# Design review: a minibinder against a Hymenobacter HigB toxin

The binder covers a helical surface of a HigB family toxin from a Hymenobacter type II toxin-antitoxin system. This surface combines aliphatic and aromatic side chains with positively charged lysine and arginine.

Target sequence: MNVLKQKTIRDYAIEHQDVAKEIWEVYKDMKAASWSNAADVKAYDPSATHVGNNRWVFNLLRNRYRLIVKVDYSKLPEFTGQIFIRFIGTHAEYDRISDISNL

Starting binder, 63 residues: MSREMRRDLRIIKKMAKNPLFVDMAEHEVEELMDENEGDKETMRALKKLKKFVKKMKRRHASQ

A model of the two together, with the target as the first chain:
Amino acid sequence: MNVLKQKTIRDYAIEHQDVAKEIWEVYKDMKAASWSNAADVKAYDPSATHVGNNRWVFNLLRNRYRLIVKVDYSKLPEFTGQIFIRFIGTHAEYDRISDISNL
Amino acid sequence: MSREMRRDLRIIKKMAKNPLFVDMAEHEVEELMDENEGDKETMRALKKLKKFVKKMKRRHASQ
């Protein structure tokens, strides 16, 4: 899928080297993915949480970090789909988000 | 070449010097080359950066 705002997670990995490898792996997985629906996201990561409005929350480095993406699902062959990076931060920063479904 | 592109190339060069980021740096260069295929000035800089990233990748592998 096309991954938009990927510089956000690149820059985060540079500043948070403990999670950098997992950021790189999830980025590669998203680039290679063709998620057509929510079930495909859950099959990729059973711990991923849909928080409304096609926003999905991933846990990185166990529970230390959260990644929120917006998924415009794939409709092959016409639309590869796209994944927008909306947030990356610590668990504590995530807990302070208001209106998470509209990030 | 744009200011944003010059900043990205500097960031990628710094990334390549760190074994943790060298594979990500290599990927970013390849993506930028695909996106800028028609821009001769930018492609020249990206090809030079690609050579640097490959050199760093070999250097890291020898440690």

In the starting binder, helix 1 sets E4, D8 and M15 against target K7, R10 and I14. A loop lays L20 and F21 over target A13, I14, Q17 and A20, and helix 2 meets target R10, W24, Y27 and K31. All structures and changes in binding described here are predictions, not measurements. Each variant is built on and compared with the incumbent, the best design so far.

## 1. I12Y

Binder I12, in helix 1, has no steady contact with the target. From what the model says, I12Y likely diminishes binding. The variant cannot be placed on the target with confidence, so no contacts explain the loss. The starting design remains the incumbent.

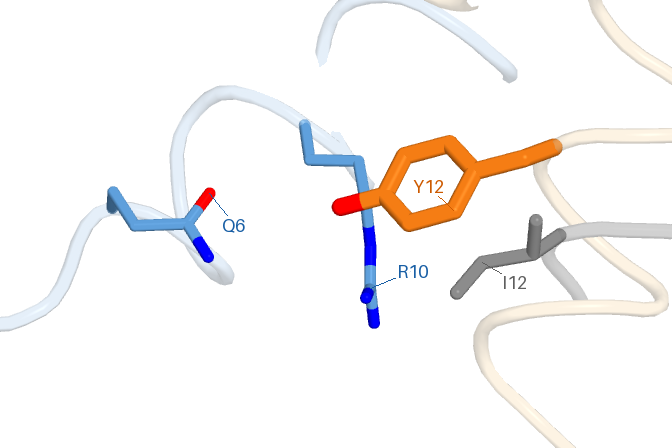
I12Y near target Q6 and R10, with the old side chain gray, the new one orange and target residues blue. In every panel, a dashed line is a polar contact in that particular model; some don't hold up in repeat predictions, and the text doesn't count them.

## 2. D23W

Binder D23, in helix 2, rests against target W24. Swap in D23W and the design ends up a weaker binder in the prediction, so D23 stays. No reliable bound arrangement emerges. Tryptophans can stack, but this position may lack room for so large a ring.

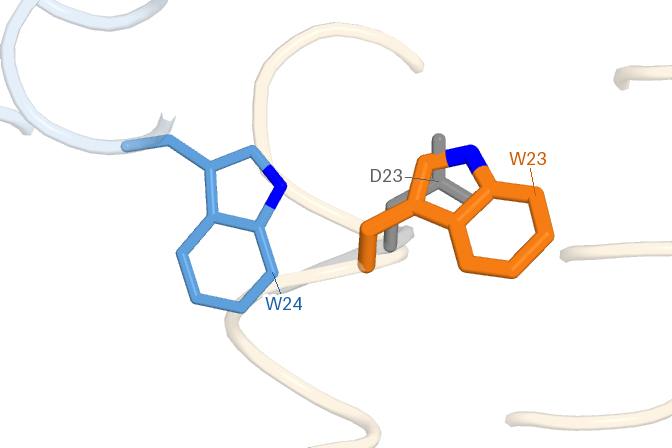
D23W beside target W24.

## 3. H27F

Binder H27, in helix 2, lies against target W24 and Y27 and hydrogen bonds to the latter. With H27F, the prediction is a better binder. Phenylalanine gives up the hydrogen bond, keeps both aromatic neighbors and reaches target K31. A nonpolar ring probably suits these rings and the lysine's hydrocarbon stem better than a polar imidazole does. H27F is carried forward.

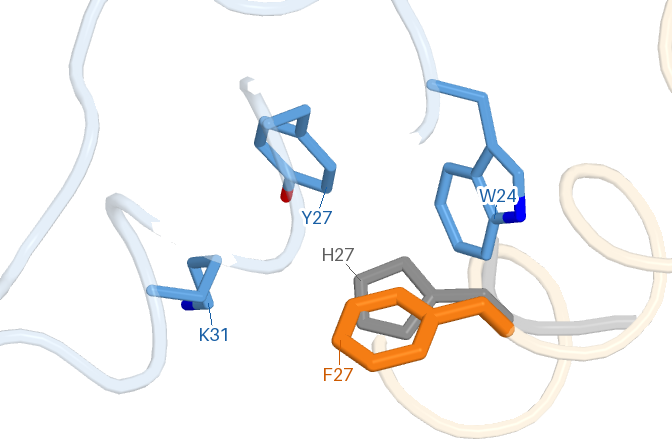
H27F with target W24, Y27 and K31.

## 4. F21S

Binder F21, in the loop, covers target A13, I14, Q17 and A20. As long as F21S is included, the binder is expected to underperform the incumbent by a wide margin. Its placement becomes uncertain. A small, polar serine presumably leaves this mostly hydrophobic patch uncovered, and the mutation is dropped.

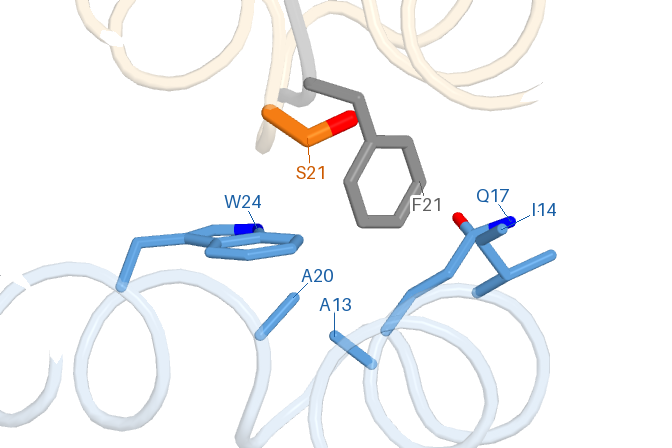
F21S among target A13, I14, Q17, A20 and W24.

## 5. I12Y

Binder I12 still lacks a steady target contact, and this time tyrosine replaces it in a design carrying H27F. According to the model, I12Y likely enhances binding, and it joins the incumbent. Y12 lies along target R10 and hydrogen bonds to it. Binder E28 meanwhile trades its packing and salt bridge with R10 for a hydrogen bond to target Y27.

Tyrosine plausibly suits arginine by offering both a flat ring and a hydroxyl. Only H27F separates this variant from the first, so the predicted value of a mutation can depend on the rest of the binder.

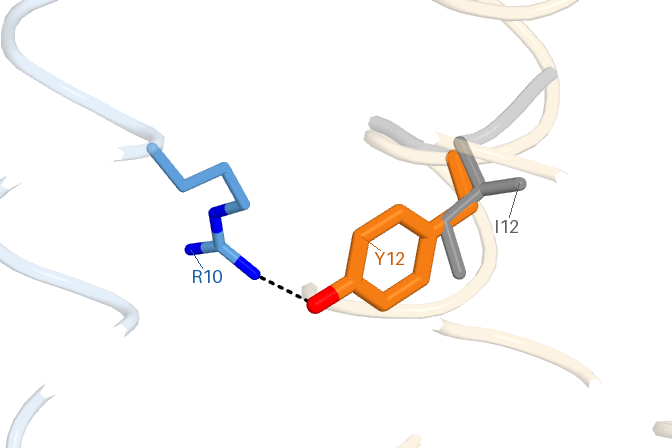
I12Y beside target R10.

## 6. Y12V

Binder Y12 engages target R10 through packing and a hydrogen bond. Swap in Y12V and the modelled binder ends up much weaker. Valine makes no lasting target contact. Binder E28 returns to R10, and binder E31 takes over the hydrogen bond to target Y27. Valine seems too short to reach the arginine, and the restored salt bridge apparently cannot compensate. Y12 stays.

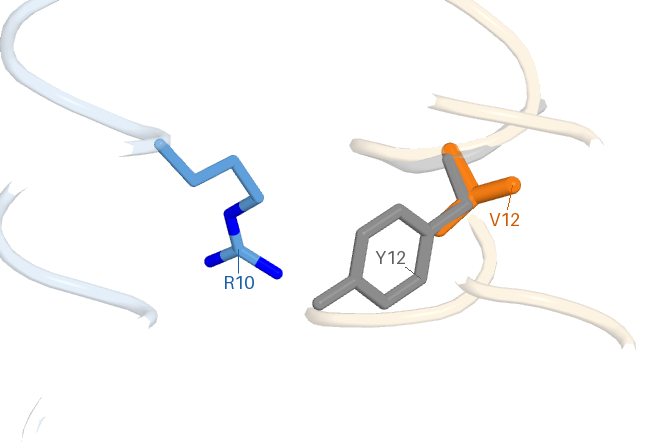
Y12V beside target R10.

## 7. F27L

In the incumbent's current structure, binder F27 leans on target K31. For F27L, the prediction is a worse binder. Leucine touches target W24 and Y27 instead of K31. This suggests that hydrophobicity alone is not enough here, and that the ring's reach or flat shape matters. F27 is retained.

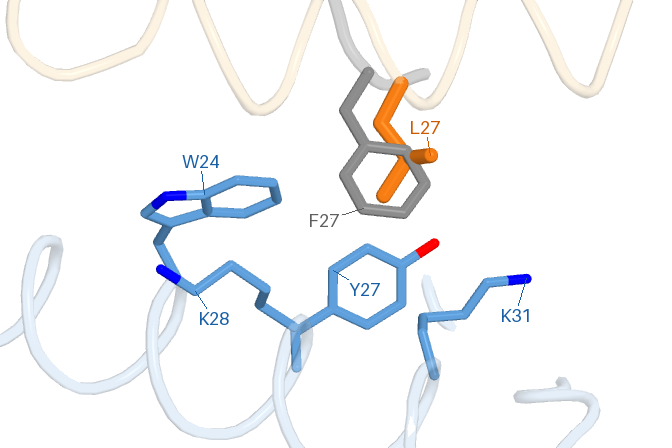
F27L with target W24, Y27, K28 and K31.

## 8. F21Y

This mutation adds a hydroxyl to the binder loop ring that sits over target A13, I14, Q17 and A20. With F21Y included, the binder is predicted to fall far short of the incumbent. The model settles on no trustworthy complex. The hydroxyl may crowd the patch or be buried without a partner, and the variant is set aside.

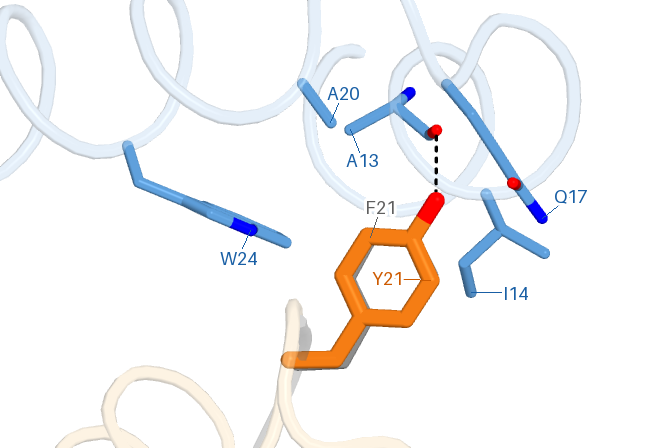
F21Y among target A13, I14, Q17, A20 and W24.

## 9. L20D

Binder L20, in the loop, contacts target Q17 and A20. From what the model says, L20D likely diminishes binding sharply. The bound geometry is unresolved, but aspartate may pay heavily for shedding water beside the target, or may alter the loop's shape. L20 stays.

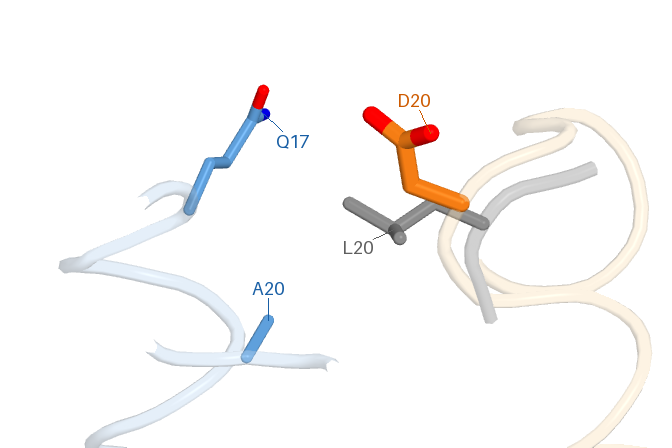
L20D near target Q17 and A20.

## 10. E31W

Binder E31, in helix 2, forms a salt bridge with target K31. Swap in E31W and the computed binding ends up weaker. Tryptophan still lies against the lysine but cannot pair with its charge, which appears to be worth more than a large ring here. The incumbent keeps E31.

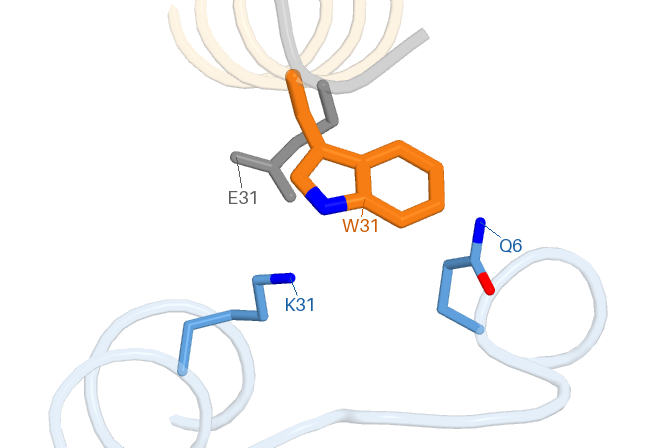
E31W with target Q6 and K31.

## 11. F21L

Leucine replaces binder F21, whose ring spans target A13, I14, Q17 and A20. The prediction for F21L: a far better binder, and the new incumbent. L21 confines its packing to A13 and I14. Nearby, binder N18 gains a hydrogen bond to target Q17, while binder L20 eases away from that residue.

Set beside the serine and tyrosine variants, this suggests that the patch prefers a medium-sized, fully nonpolar side chain. Removing the ring may also let the loop settle where N18 can reach Q17.

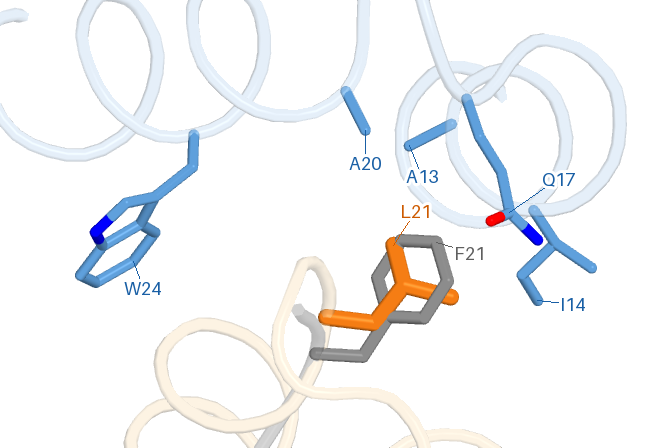
F21L among target A13, I14, Q17, A20 and W24.

## 12. M24K

Binder M24, in helix 2, nestles among target R10, I23 and W24. As long as M24K is present, the binder is expected to trail the incumbent badly. It adopts a different pose, with K24 touching target D72 and forming a salt bridge. A positive charge is probably unwelcome between hydrophobic residues and an arginine, and the new salt bridge brings no net benefit. M24 stays.

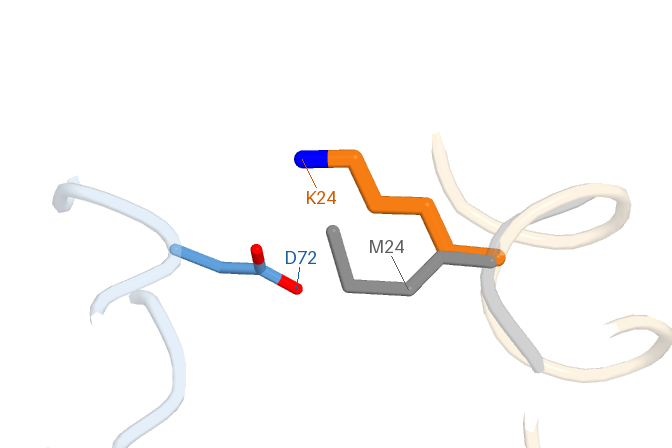
M24K and target D72, with the old binder overlaid on the new pose.

## 13. I11T

Binder I11, in helix 1, rests on target R10. By the model's account, I11T likely has little or no effect on binding. Threonine only grazes target R10 and I14, which suggests that the isoleucine's packing contributes little. The incumbent keeps I11.

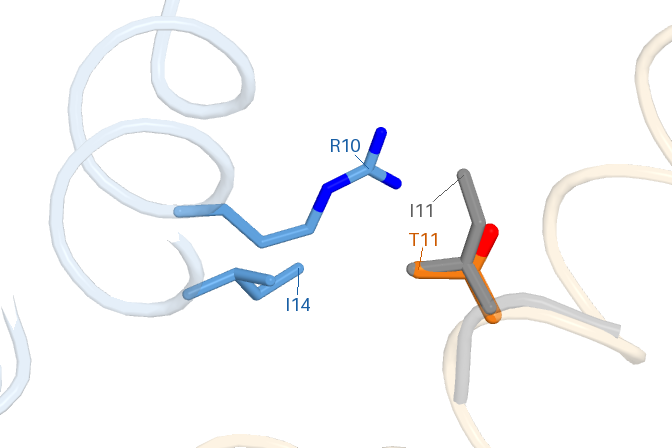
I11T near target R10 and I14.

## 14. F27D

Binder F27 now contacts target W24, Y27 and K31. Swap in F27D and the design ends up a far weaker binder in the model, with no dependable placement. Aspartate could in principle pair with the lysine, but it probably leaves the aromatic surface poorly covered. F27 is kept.

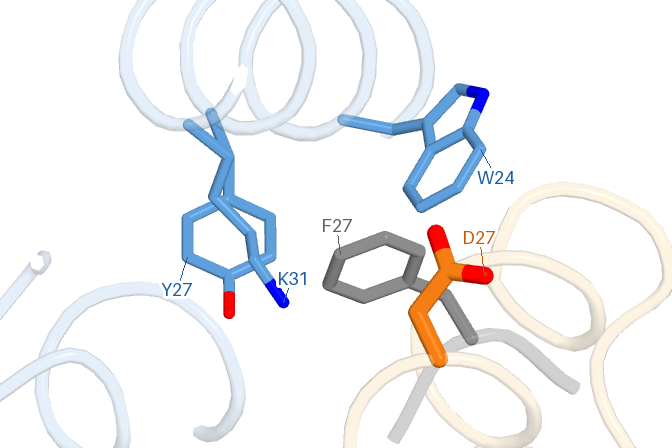
F27D with target W24, Y27 and K31.

## 15. L20K

In the incumbent, binder L20 only brushes target Q17 and A20. For L20K, the forecast is a much worse binder, so L20 remains. Lysine touches the same residues just as lightly, and the contacts do not explain the loss. Since either charge fares poorly here, leucine may help support the loop itself.

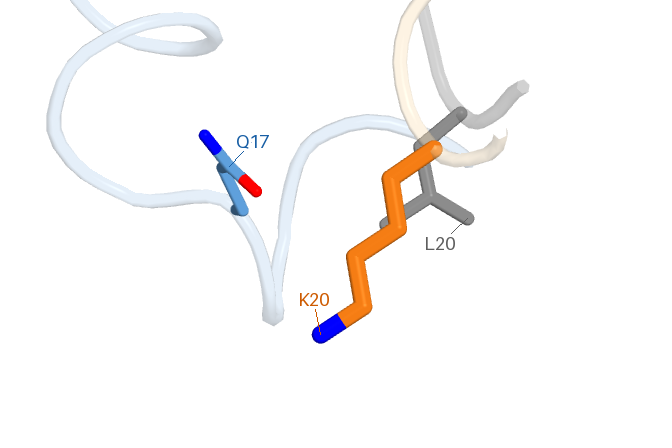
L20K beside target Q17.

## 16. M15W

Binder M15, in helix 1, lies across target R10 and I14. As long as M15W is included, the binder is predicted to underperform the incumbent severely. No convincing docked structure results. A rigid indole may not fit where flexible methionine does, and the mutation is discarded.

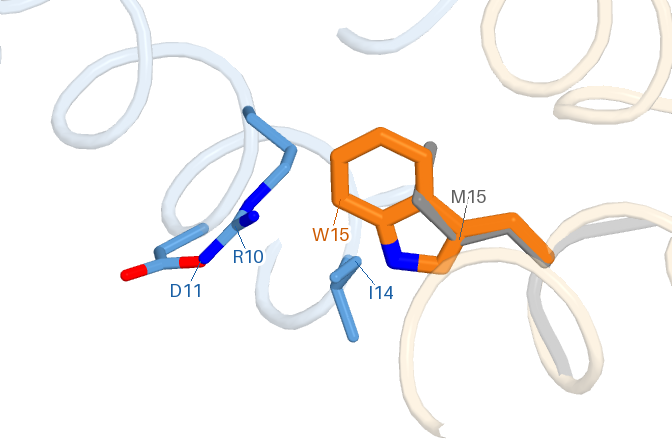
M15W with target R10, D11 and I14, the variant superimposed on the earlier design's pose.

## The resulting design

The best design overall is I12Y+F21L+H27F. It is predicted to bind far better than the starting design, and its interface is modelled with confidence.

Final sequence: MSREMRRDLRIYKKMAKNPLLVDMAEFEVEELMDENEGDKETMRALKKLKKFVKKMKRRHASQ

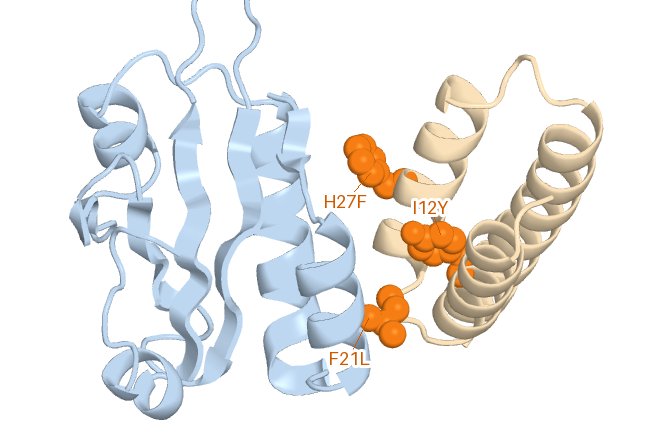
The whole final complex, with the target pale blue, the binder pale orange and the mutated side chains as orange spheres.

## What this target wants from a binder

The predictions favor closely fitted nonpolar side chains: binder M15 against target R10 and I14, leucine at binder position 21 on target A13 and I14, binder M24 among target R10, I23 and W24, and phenylalanine at binder position 27 across target W24, Y27 and K31. With that phenylalanine present, they also favor tyrosine at binder position 12 to engage target R10.

Polar contacts complete the modelled interface. Glutamate is preferred to tryptophan at binder position 31, opposite target K31. Binder E4 and D8 pair with the target's K7 and R10 patch, while binder N18 and E28 hydrogen bond to target Q17 and Y27 respectively, although no variant tests these binder residues directly. Binder position 11 tolerates threonine.

The predictions argue against charge at binder position 20, lysine at 24, aspartate or leucine at 27, serine or tyrosine at 21, valine at 12, and tryptophan at 15 or 23. On this surface, they favor matching shape and polarity over adding bulk.